The target was a DUF402 domain-containing protein from Eubacteriales, possibly one domain of a longer chain: MISMSSNGNIKLWTAQSKIVVDTIESKGIYHVKREFILNKYREISKLFLEPYDWFVGRASKIITPPPGAEYAIWMYANPGMISNYGPGDYIIEAEVPRDNVLMLDEGKWLRILNLSYIPLDSKDEERFKNSIREYGLTHDSQAYTSNFYPALKREITRSWDRLFDDSIKLSEFRMGALWELKREWIKEISEPK

The starting design was a 63-residue minibinder: MSEKQKRGEEALAKQFGEGSDAEKEALRILRNNIPLFLKVLKDDSEDDLKKALRYVLVKNAIQ

Here is the predicted structure of the unmutated complex.
């Protein structure tokens, strides 16, 4: 469930390191830099930077990123969805103006992160699974990462625009993508329970 | 260590190269997220194993 204020602001939660919290407190604003991702994830970043680059290219045409914002900040519509934190991290609760956030289906975003097809519906999902199986493959990412299945890869990539089509639902879980997180939007910073 | 976790760790070694810095970081992520890994692993097939490992690694990167 998405919680909204009477002014249309959207309540969102994210887990962030102390460095991010300190940046917001000292500078009033936080932007994600590619450098931060590379420093944190090193070689593992290769698994998701291509999907991230794809997202930046598409989302920039919907909400123009301000200078300094290189990737999105990802927030959850429900604090129970947060699972990627450790000791010393903080939970940030914010109310974000509707015009500053792109609300997305987490299930679709996770398909993209896993180099996988976003189906129109359950029939389409079964049709595509059958196509993968007919090529002798067991999952979508094999087709995406190989040079031998260009028609399948093209079909997968084209399906990702469905991330931005609210008439197509894959999951009940909603995320928000922001180019920046401003101190004035923050309602509470707490330690994870 | 469970048999599923052991298989997951072996698969990471194959994917990233045994002894590599990428394997070490992937192992750290897996070991810190075992409940999630076990939750998303639906059966013991090799393909489901690879899918579950990728899911855990990329979901950990959502920030």
């Amino acid at each position: 469930m998405i919680s909204m204020s009477s002014n249309g602001n959207i309540k969102l939660w994210t887990a962030q390191s102390k460095i991010v919290v300190d940046t917001i407190e000292s500078k009033g604003i936080y932007h994600v830099k590619r450098e931060f991702i590379l420093n944190k994830y090193r070689e593992i970043s290769k698994l998701f930077l291509e999907p991230y680059d794809w997202f930046v290219g598409r989302a920039s045409k919907i909400i123009t990123p301000p200078p300094g914002a290189e990737y999105a900040i990802w927030m959850y519509a429900n604090p129970g969805m947060i699972s990627n934190y450790g000791p010393g991290d903080y939970i940030i609760e914010a109310e974000v103006p509707r015009d500053n956030v792109l609300m997305l289906d987490e299930g679709k975003w996770l398909r993209i992160l896993n180099l996988s097809y976003i189906p129109l519906d359950s029939k389409d999902e079964e049709r595509f699974k059958n196509s993968i199986r007919e090529y002798g493959l067991t999952h979508d990412s094999q087709a995406y990462t190989s040079n031998f299945y260009p028609a399948l890869k093209r079909e997968i990539t084209r399906s990702w625009d469905r991330l931005f089509d609210d008439s197509i639902k894959l999951s009940e879980f909603r995320m928000g993508a922001l180019w920046e997180l401003k101190r004035e939007w923050i309602k509470e910073i707490s330690e994870p329970k | 260590m469970s048999e599923k976790q052991k298989r997951g760790e072996e698969a990471l070694a194959k994917q990233f190269g045994e002894g590599s810095d990428a394997e070490k970081e992937a192992l750290r992520i897996l070991r810190n997220n075992i409940p999630l890994f076990l939750k998303v692993l639906k059966d013991d097939s090799e393909d489901d194993l690879k899918k579950a490992l990728r899911y855990v690694l990329v979901k950990n990167a959502i920030q």

The binder's second and third helices lay against a site that included target residues E43, I44, L47, L113 and L115, with E106 and H139 at its margins. Its C-terminal loop reached target Y41, F48, Y52, W74 and N84. All structures and effects on binding were computational, resting on how a structure prediction model judged the interface. Each round was built on the best design so far, the incumbent, and compared with it.

Round 1 changed F to Y at position 16, D to F at position 47 and V to Y at position 58. Binder F16 had grazed target L47, binder D47 had rested on target H139, and V58 had contacted target L47 and L113. Predicted binding was far weaker, and the edits were dropped. The model could not place the variant reliably. Crowding by the larger side chains was plausible, but no single edit could be blamed.

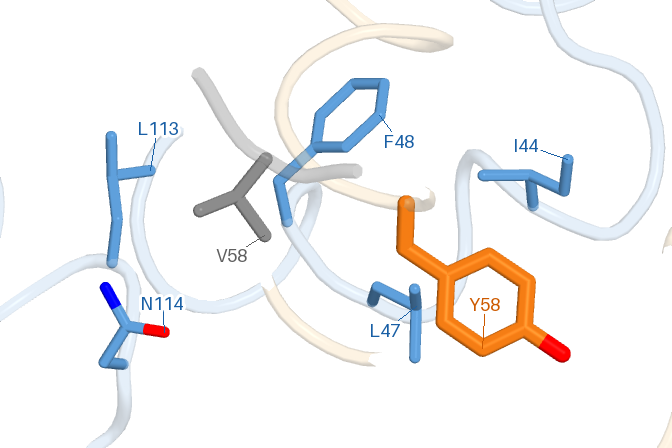
V to Y at position 58, overlaid on the earlier pose near target L47, F48 and L113, with the old side chain gray, the new one orange and target residues blue. Each close-up shows one of several predicted models, with close polar atoms joined by dashes; the text goes by what most predictions agree on, which may be fewer bonds.

Round 2 changed A to Q at position 22, in the second helix, where the alanine sat against target E43. The variant ranked lower and was set aside. Its position on the target was uncertain, possibly because the longer glutamine did not fit where a methyl group had.

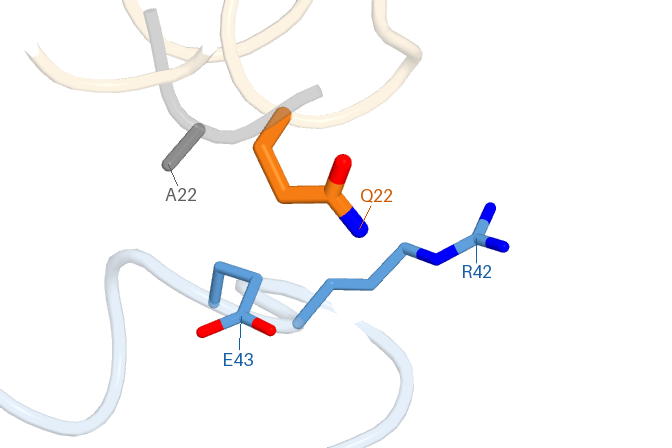
A to Q at position 22, with target R42 and E43.

Round 3 changed A to I at position 61, in the C-terminal loop. The alanine had touched target Y41 and F48, and its backbone had hydrogen-bonded to target Y52. The edit was predicted to strengthen binding greatly, and the variant became the incumbent. I61 kept both aromatic contacts while its backbone bond moved to target N84. Binder E25 and the backbone of I62 gained contact with target Y41, and I62 left target W74 and L113. The branched hydrophobic side chain probably filled the space beside the rings more fully and reseated the loop.

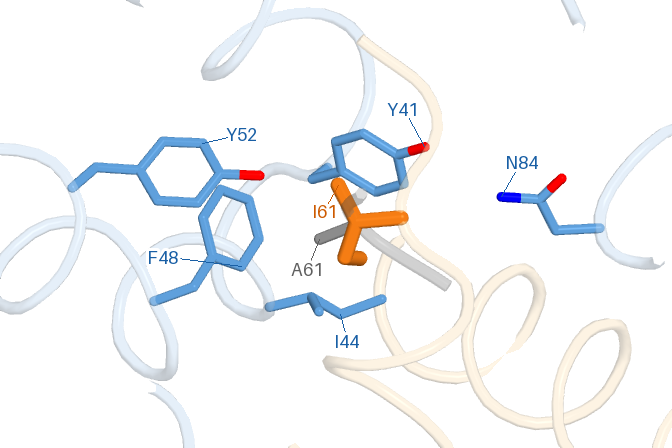
A to I at position 61, with target Y41, F48, Y52 and N84.

Round 4 changed I to Y at position 61, replacing the side chain that now lay against target Y41 and F48. The result was far inferior by the score, so isoleucine stayed. Y61 touched both rings and also target I44, but its backbone bond returned to target Y52. Binder I62 shifted toward target Y76 and W109, and binder E25 lost target Y41. The tyrosine was probably too bulky for the arrangement that isoleucine allowed.

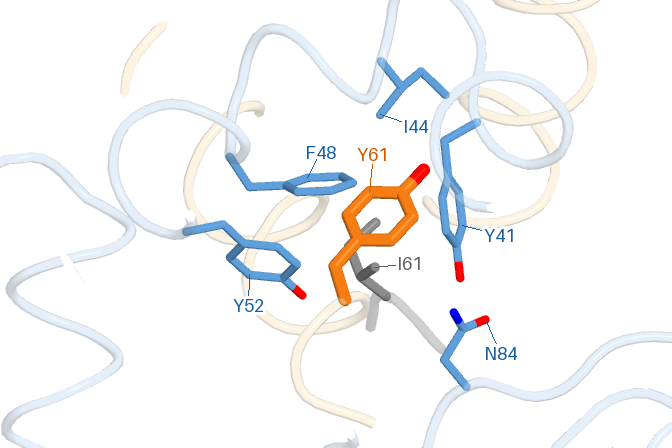
I to Y at position 61, with target Y41, I44, F48, Y52 and N84.

Round 5 changed K to Y at position 51, in the third helix, where the lysine lay against target H139. Predicted binding was stronger, and the edit was carried forward. Y51 kept that contact, and binder D48 gained a hydrogen bond to the same histidine. A flat ring may have offered the histidine a better surface than a flexible, charged chain.

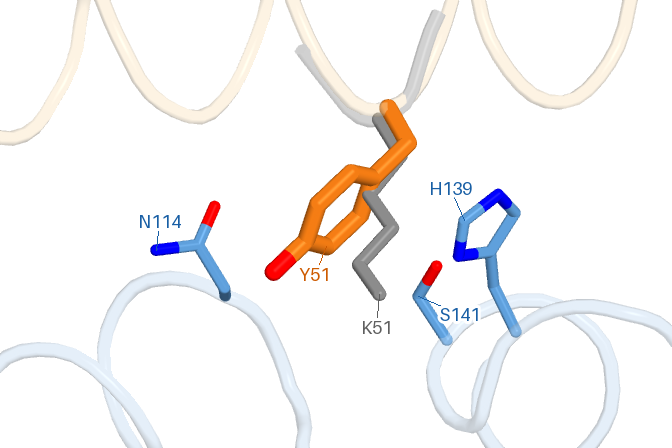
K to Y at position 51, with target N114, H139 and S141.

Round 6 changed A to V at position 22, R to E at position 28 and L to D at position 57. A22 had lightly touched target Y41 through I44, R28 had brushed target Y85 and G86, and L57 had leaned on target L47. The combination was predicted to impair binding severely and was discarded. No dependable pose emerged. Placing a carboxylate against a leucine was a likely cost, although the other edits could have contributed.

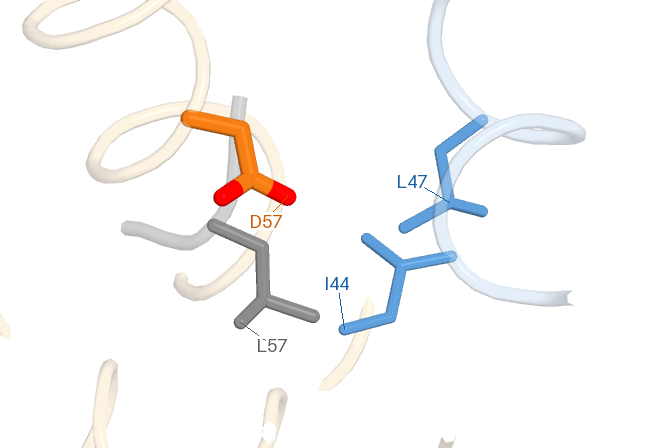
L to D at position 57, overlaid on the earlier pose, with target I44 and L47.

Round 7 changed R to A at position 54, in the third helix. The arginine had hydrogen-bonded to the backbone of target L47 and L113 while lying against target L47 and L115. The variant ranked far lower, and arginine was retained. A54 made only glancing contact with target N114, and binder Y55 moved from that residue to target L110. The arginine apparently served as an anchor, its guanidinium group donating to backbone carbonyls and its long stem covering the leucines.

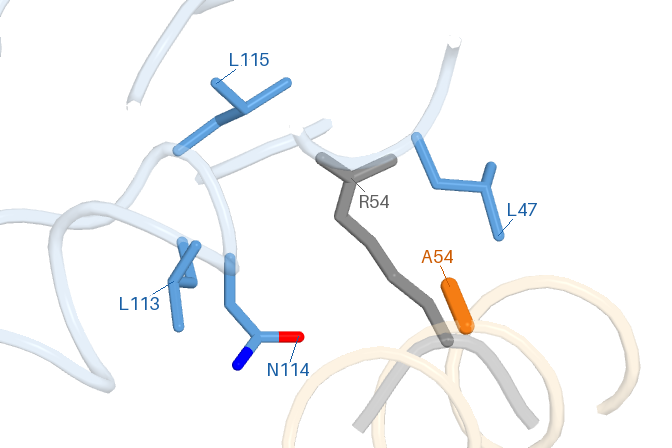
R to A at position 54, with target L47, L113, N114 and L115.

Round 8 changed I to Y at position 62. The isoleucine had contacted target Q16 and N84, with a backbone hydrogen bond to target Y41. Predicted binding was essentially unchanged, and the incumbent stood. Y62 kept the backbone bond, touched target A15, N84 and Y85, and hydrogen-bonded to target D89 and the backbone of N84 and Y85. Binder V58 lost target L47. The new bonds may only have repaid the cost of removing water from these polar groups.

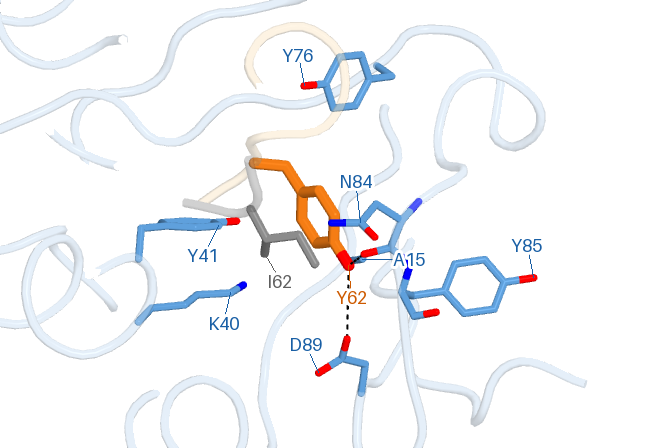
I to Y at position 62, with target A15, Y41, N84, Y85 and D89.

Round 9 changed D to E at position 21, R to L at position 54 and I to S at position 62. D21 had skimmed target R42, R54 had bridged target L47 and L113, and I62 had met target Q16, Y41 and N84. These edits were predicted to weaken binding sharply, and none was kept. The binder's placement became unreliable. Leucine cannot make the arginine's side-chain hydrogen bonds, which suggested a cause consistent with round 7, though it was not isolated here.

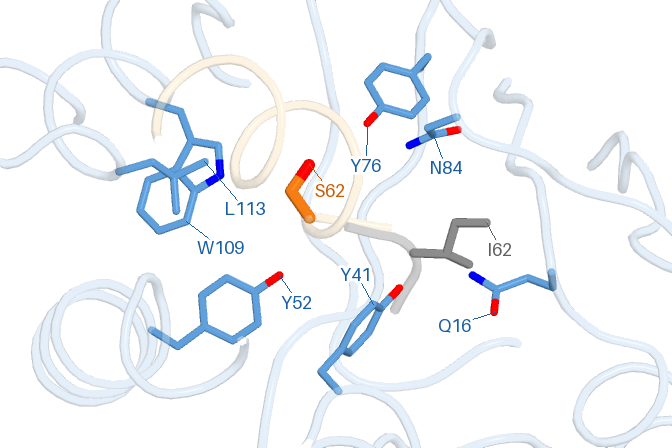
I to S at position 62, overlaid on the earlier pose, with target Q16, Y41 and N84.

Round 10 changed F to D at position 16, in the first helix, where the ring rested on target E43 and I44. Predicted binding was much weaker, so phenylalanine remained. The model found no convincing arrangement for the complex. Aspartate probably removed hydrophobic cover from target I44 and brought a like charge near E43, and it may also have unsettled the binder's fold.

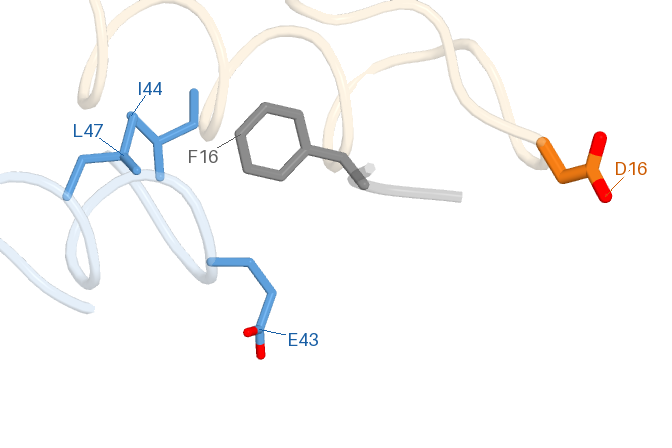
F to D at position 16, overlaid on the earlier pose, with target E43, I44 and L47.

Round 11 changed E to L at position 25, Y to M at position 51 and R to Y at position 54. E25 had contacted target Y41 and I44, Y51 had met target H139, and R54 had bonded to the backbone of target L47 and L113. The variant ranked far below the incumbent and was dropped. It had no trustworthy pose. Losing the arginine may have been enough, so little could be concluded about the other edits.

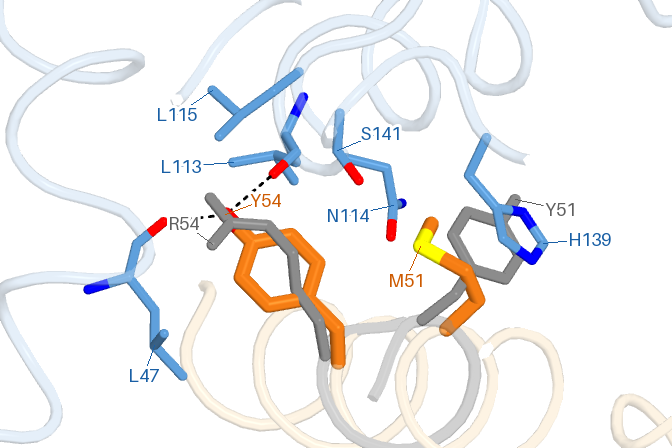
R to Y at position 54 and Y to M at position 51, with target L47, L113, L115 and H139.

Round 12 changed D to S at position 47, R to H at position 54 and I to K at position 61. In the incumbent, binder D47 hydrogen-bonded to target Q142, R54 held target L47 and L113, and I61 lay against target Y41 and F48. By the score this design was far inferior, and it went no further. Its docking was uncertain. Histidine probably lacked the arginine's reach and lysine put a charge into a hydrophobic contact, but the effects could not be separated.

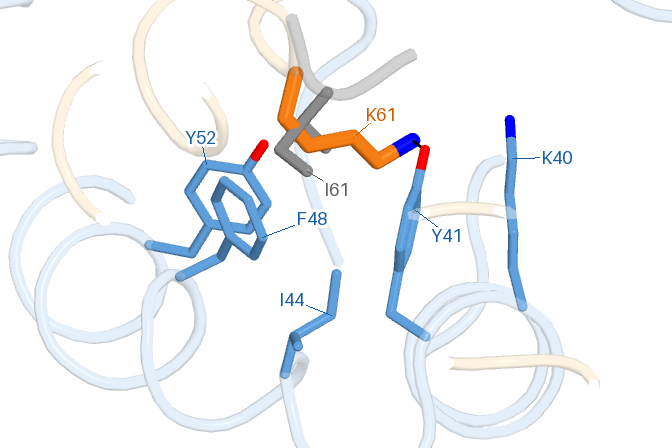
I to K at position 61, with target K40, Y41, I44 and F48.

Round 13 changed I to L at position 62, where the isoleucine touched target Q16 and N84 and bonded through its backbone to target Y41. The variant ranked about level with the incumbent, which was retained. L62 traded target Q16 for A15 and kept the other contacts. Together with round 8, this suggested that the position tolerated several side-chain shapes.

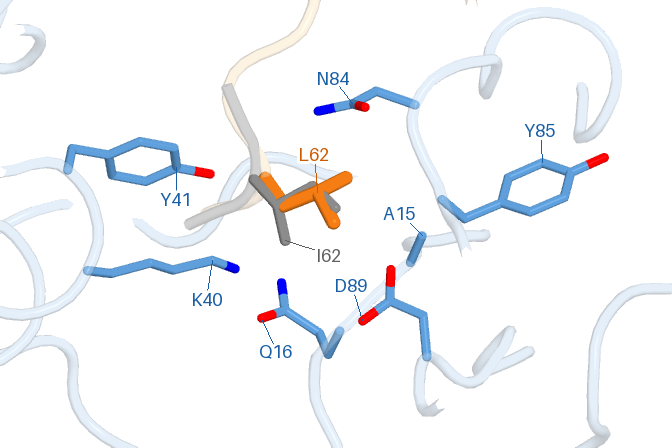
I to L at position 62, with target A15, Q16, Y41 and N84.

Round 14 changed V to Y at position 58, this time alone. The valine, in the third helix, had been seated against target L47 and L113. The edit was predicted to impair binding greatly and was rejected. The model could not settle on a binding position, probably because the ring was too large for the space between the leucines. The same edit might therefore have accounted for round 1.

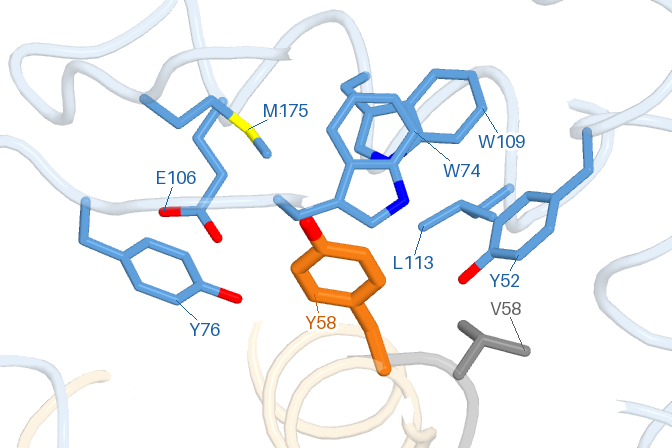
V to Y at position 58, with target Y52, W74, W109 and L113.

Round 15 changed K to E at position 14, I to Q at position 62 and Q to F at position 63. K14 had made no consistent contact with the target, I62 had met target Q16, Y41 and N84, and Q63 had lain on target W74. The set was predicted to improve binding, and all three edits entered the incumbent. E14 likewise had no lasting contact. Q62 touched target A15 and Q16, hydrogen-bonded to target K40, D89 and the backbone of N84, and used its own backbone to bond to target K40 and Y41. F63 settled against target V32, F36, I37 and Y52, with a backbone bond to target Y30. An amide among polar partners and a ring on a hydrophobic patch were both plausible gains, but neither was tested alone.

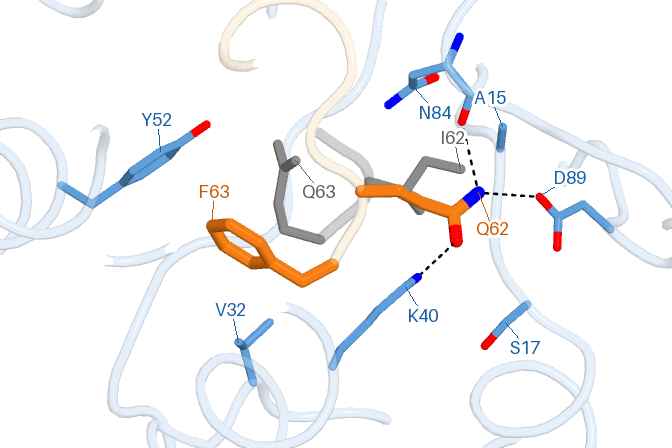
Q to F at position 63 and I to Q at position 62, with target V32, K40, Y52, N84 and D89.

Round 16 changed Q to P at position 62, where the glutamine had linked target K40, Y41, N84 and D89. Predicted binding was far weaker, and glutamine was kept. P62 contacted only target W74, while binder I61 and F63 lost their backbone bonds to target N84 and Y30. Proline has no polar side chain or backbone NH and restricts the chain, so it probably forced the loop out of position.

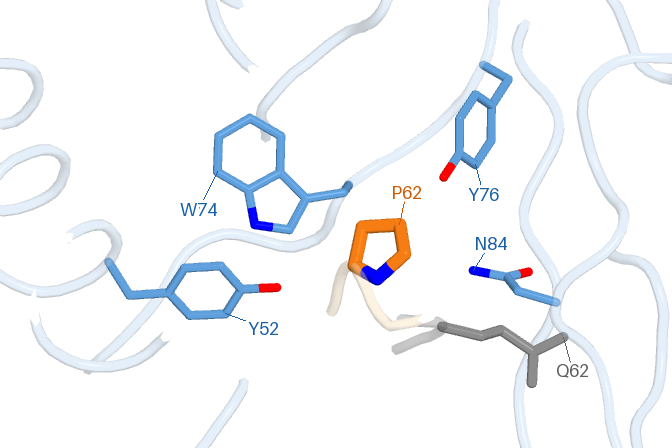
Q to P at position 62, with the old binder overlaid on the new pose, beside target Y52, W74, Y76 and N84.

Round 17 changed R to K at position 28, K to L at position 59 and Q to D at position 62. R28 had grazed target G86, K59 had formed a salt bridge with target E106, and Q62 had bonded to target K40 and D89, among others. The variant ranked far lower and was not adopted. K28 made no stable contact, and L59 touched target L110 in place of the salt bridge. D62 paired with target K40 but sat close to the like-charged D89, and binder F63 lost target Y30 and F36. The missing bridge and the repulsion may both have contributed.

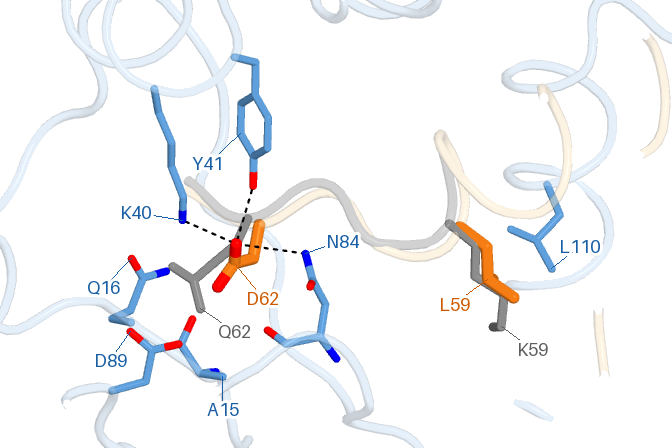
Q to D at position 62 and K to L at position 59, with target K40, N84, D89 and L110.

The best design overall came from round 15: MSEKQKRGEEALAEQFGEGSDAEKEALRILRNNIPLFLKVLKDDSEDDLKYALRYVLVKNIQF

It carried E14, Y51, I61, Q62 and F63 as its edits, ranked far higher than the start and had a confidently predicted interface.

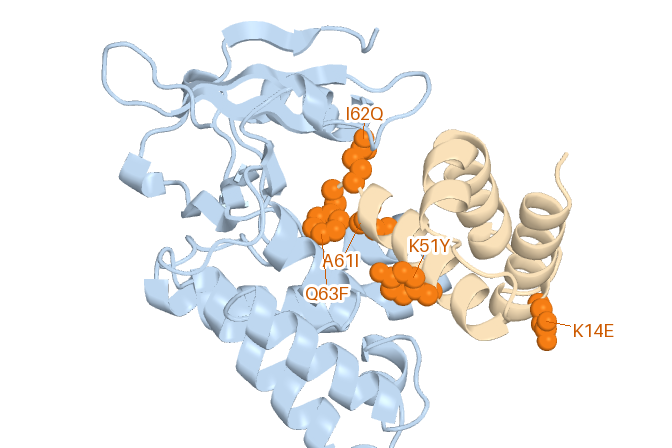
The whole final complex, with the target pale blue, the binder pale orange and side chains that differ from the start as orange spheres.

The predictions favored a binder with arginine at position 54, bonded to the backbone of target L47 and L113, and a branched hydrophobic residue at position 61 against target Y41 and F48. They also favored phenylalanine at position 16 over target I44, a small residue at position 22, tyrosine at position 51 beside target H139 and a compact valine at position 58. Position 62 tolerated isoleucine, leucine or tyrosine, while the top design combined glutamine there, between target K40 and D89, with phenylalanine at position 63 on the patch around target F36. Leucine at position 57 and lysine at position 59 appeared worth keeping, though they were only changed alongside other residues. The predictions argued against losing R54, placing tyrosine at position 58 or 61, and using aspartate at position 16 or proline at position 62. Less certainly, they disfavored charges at positions 57 and 61 and an acid next to target D89.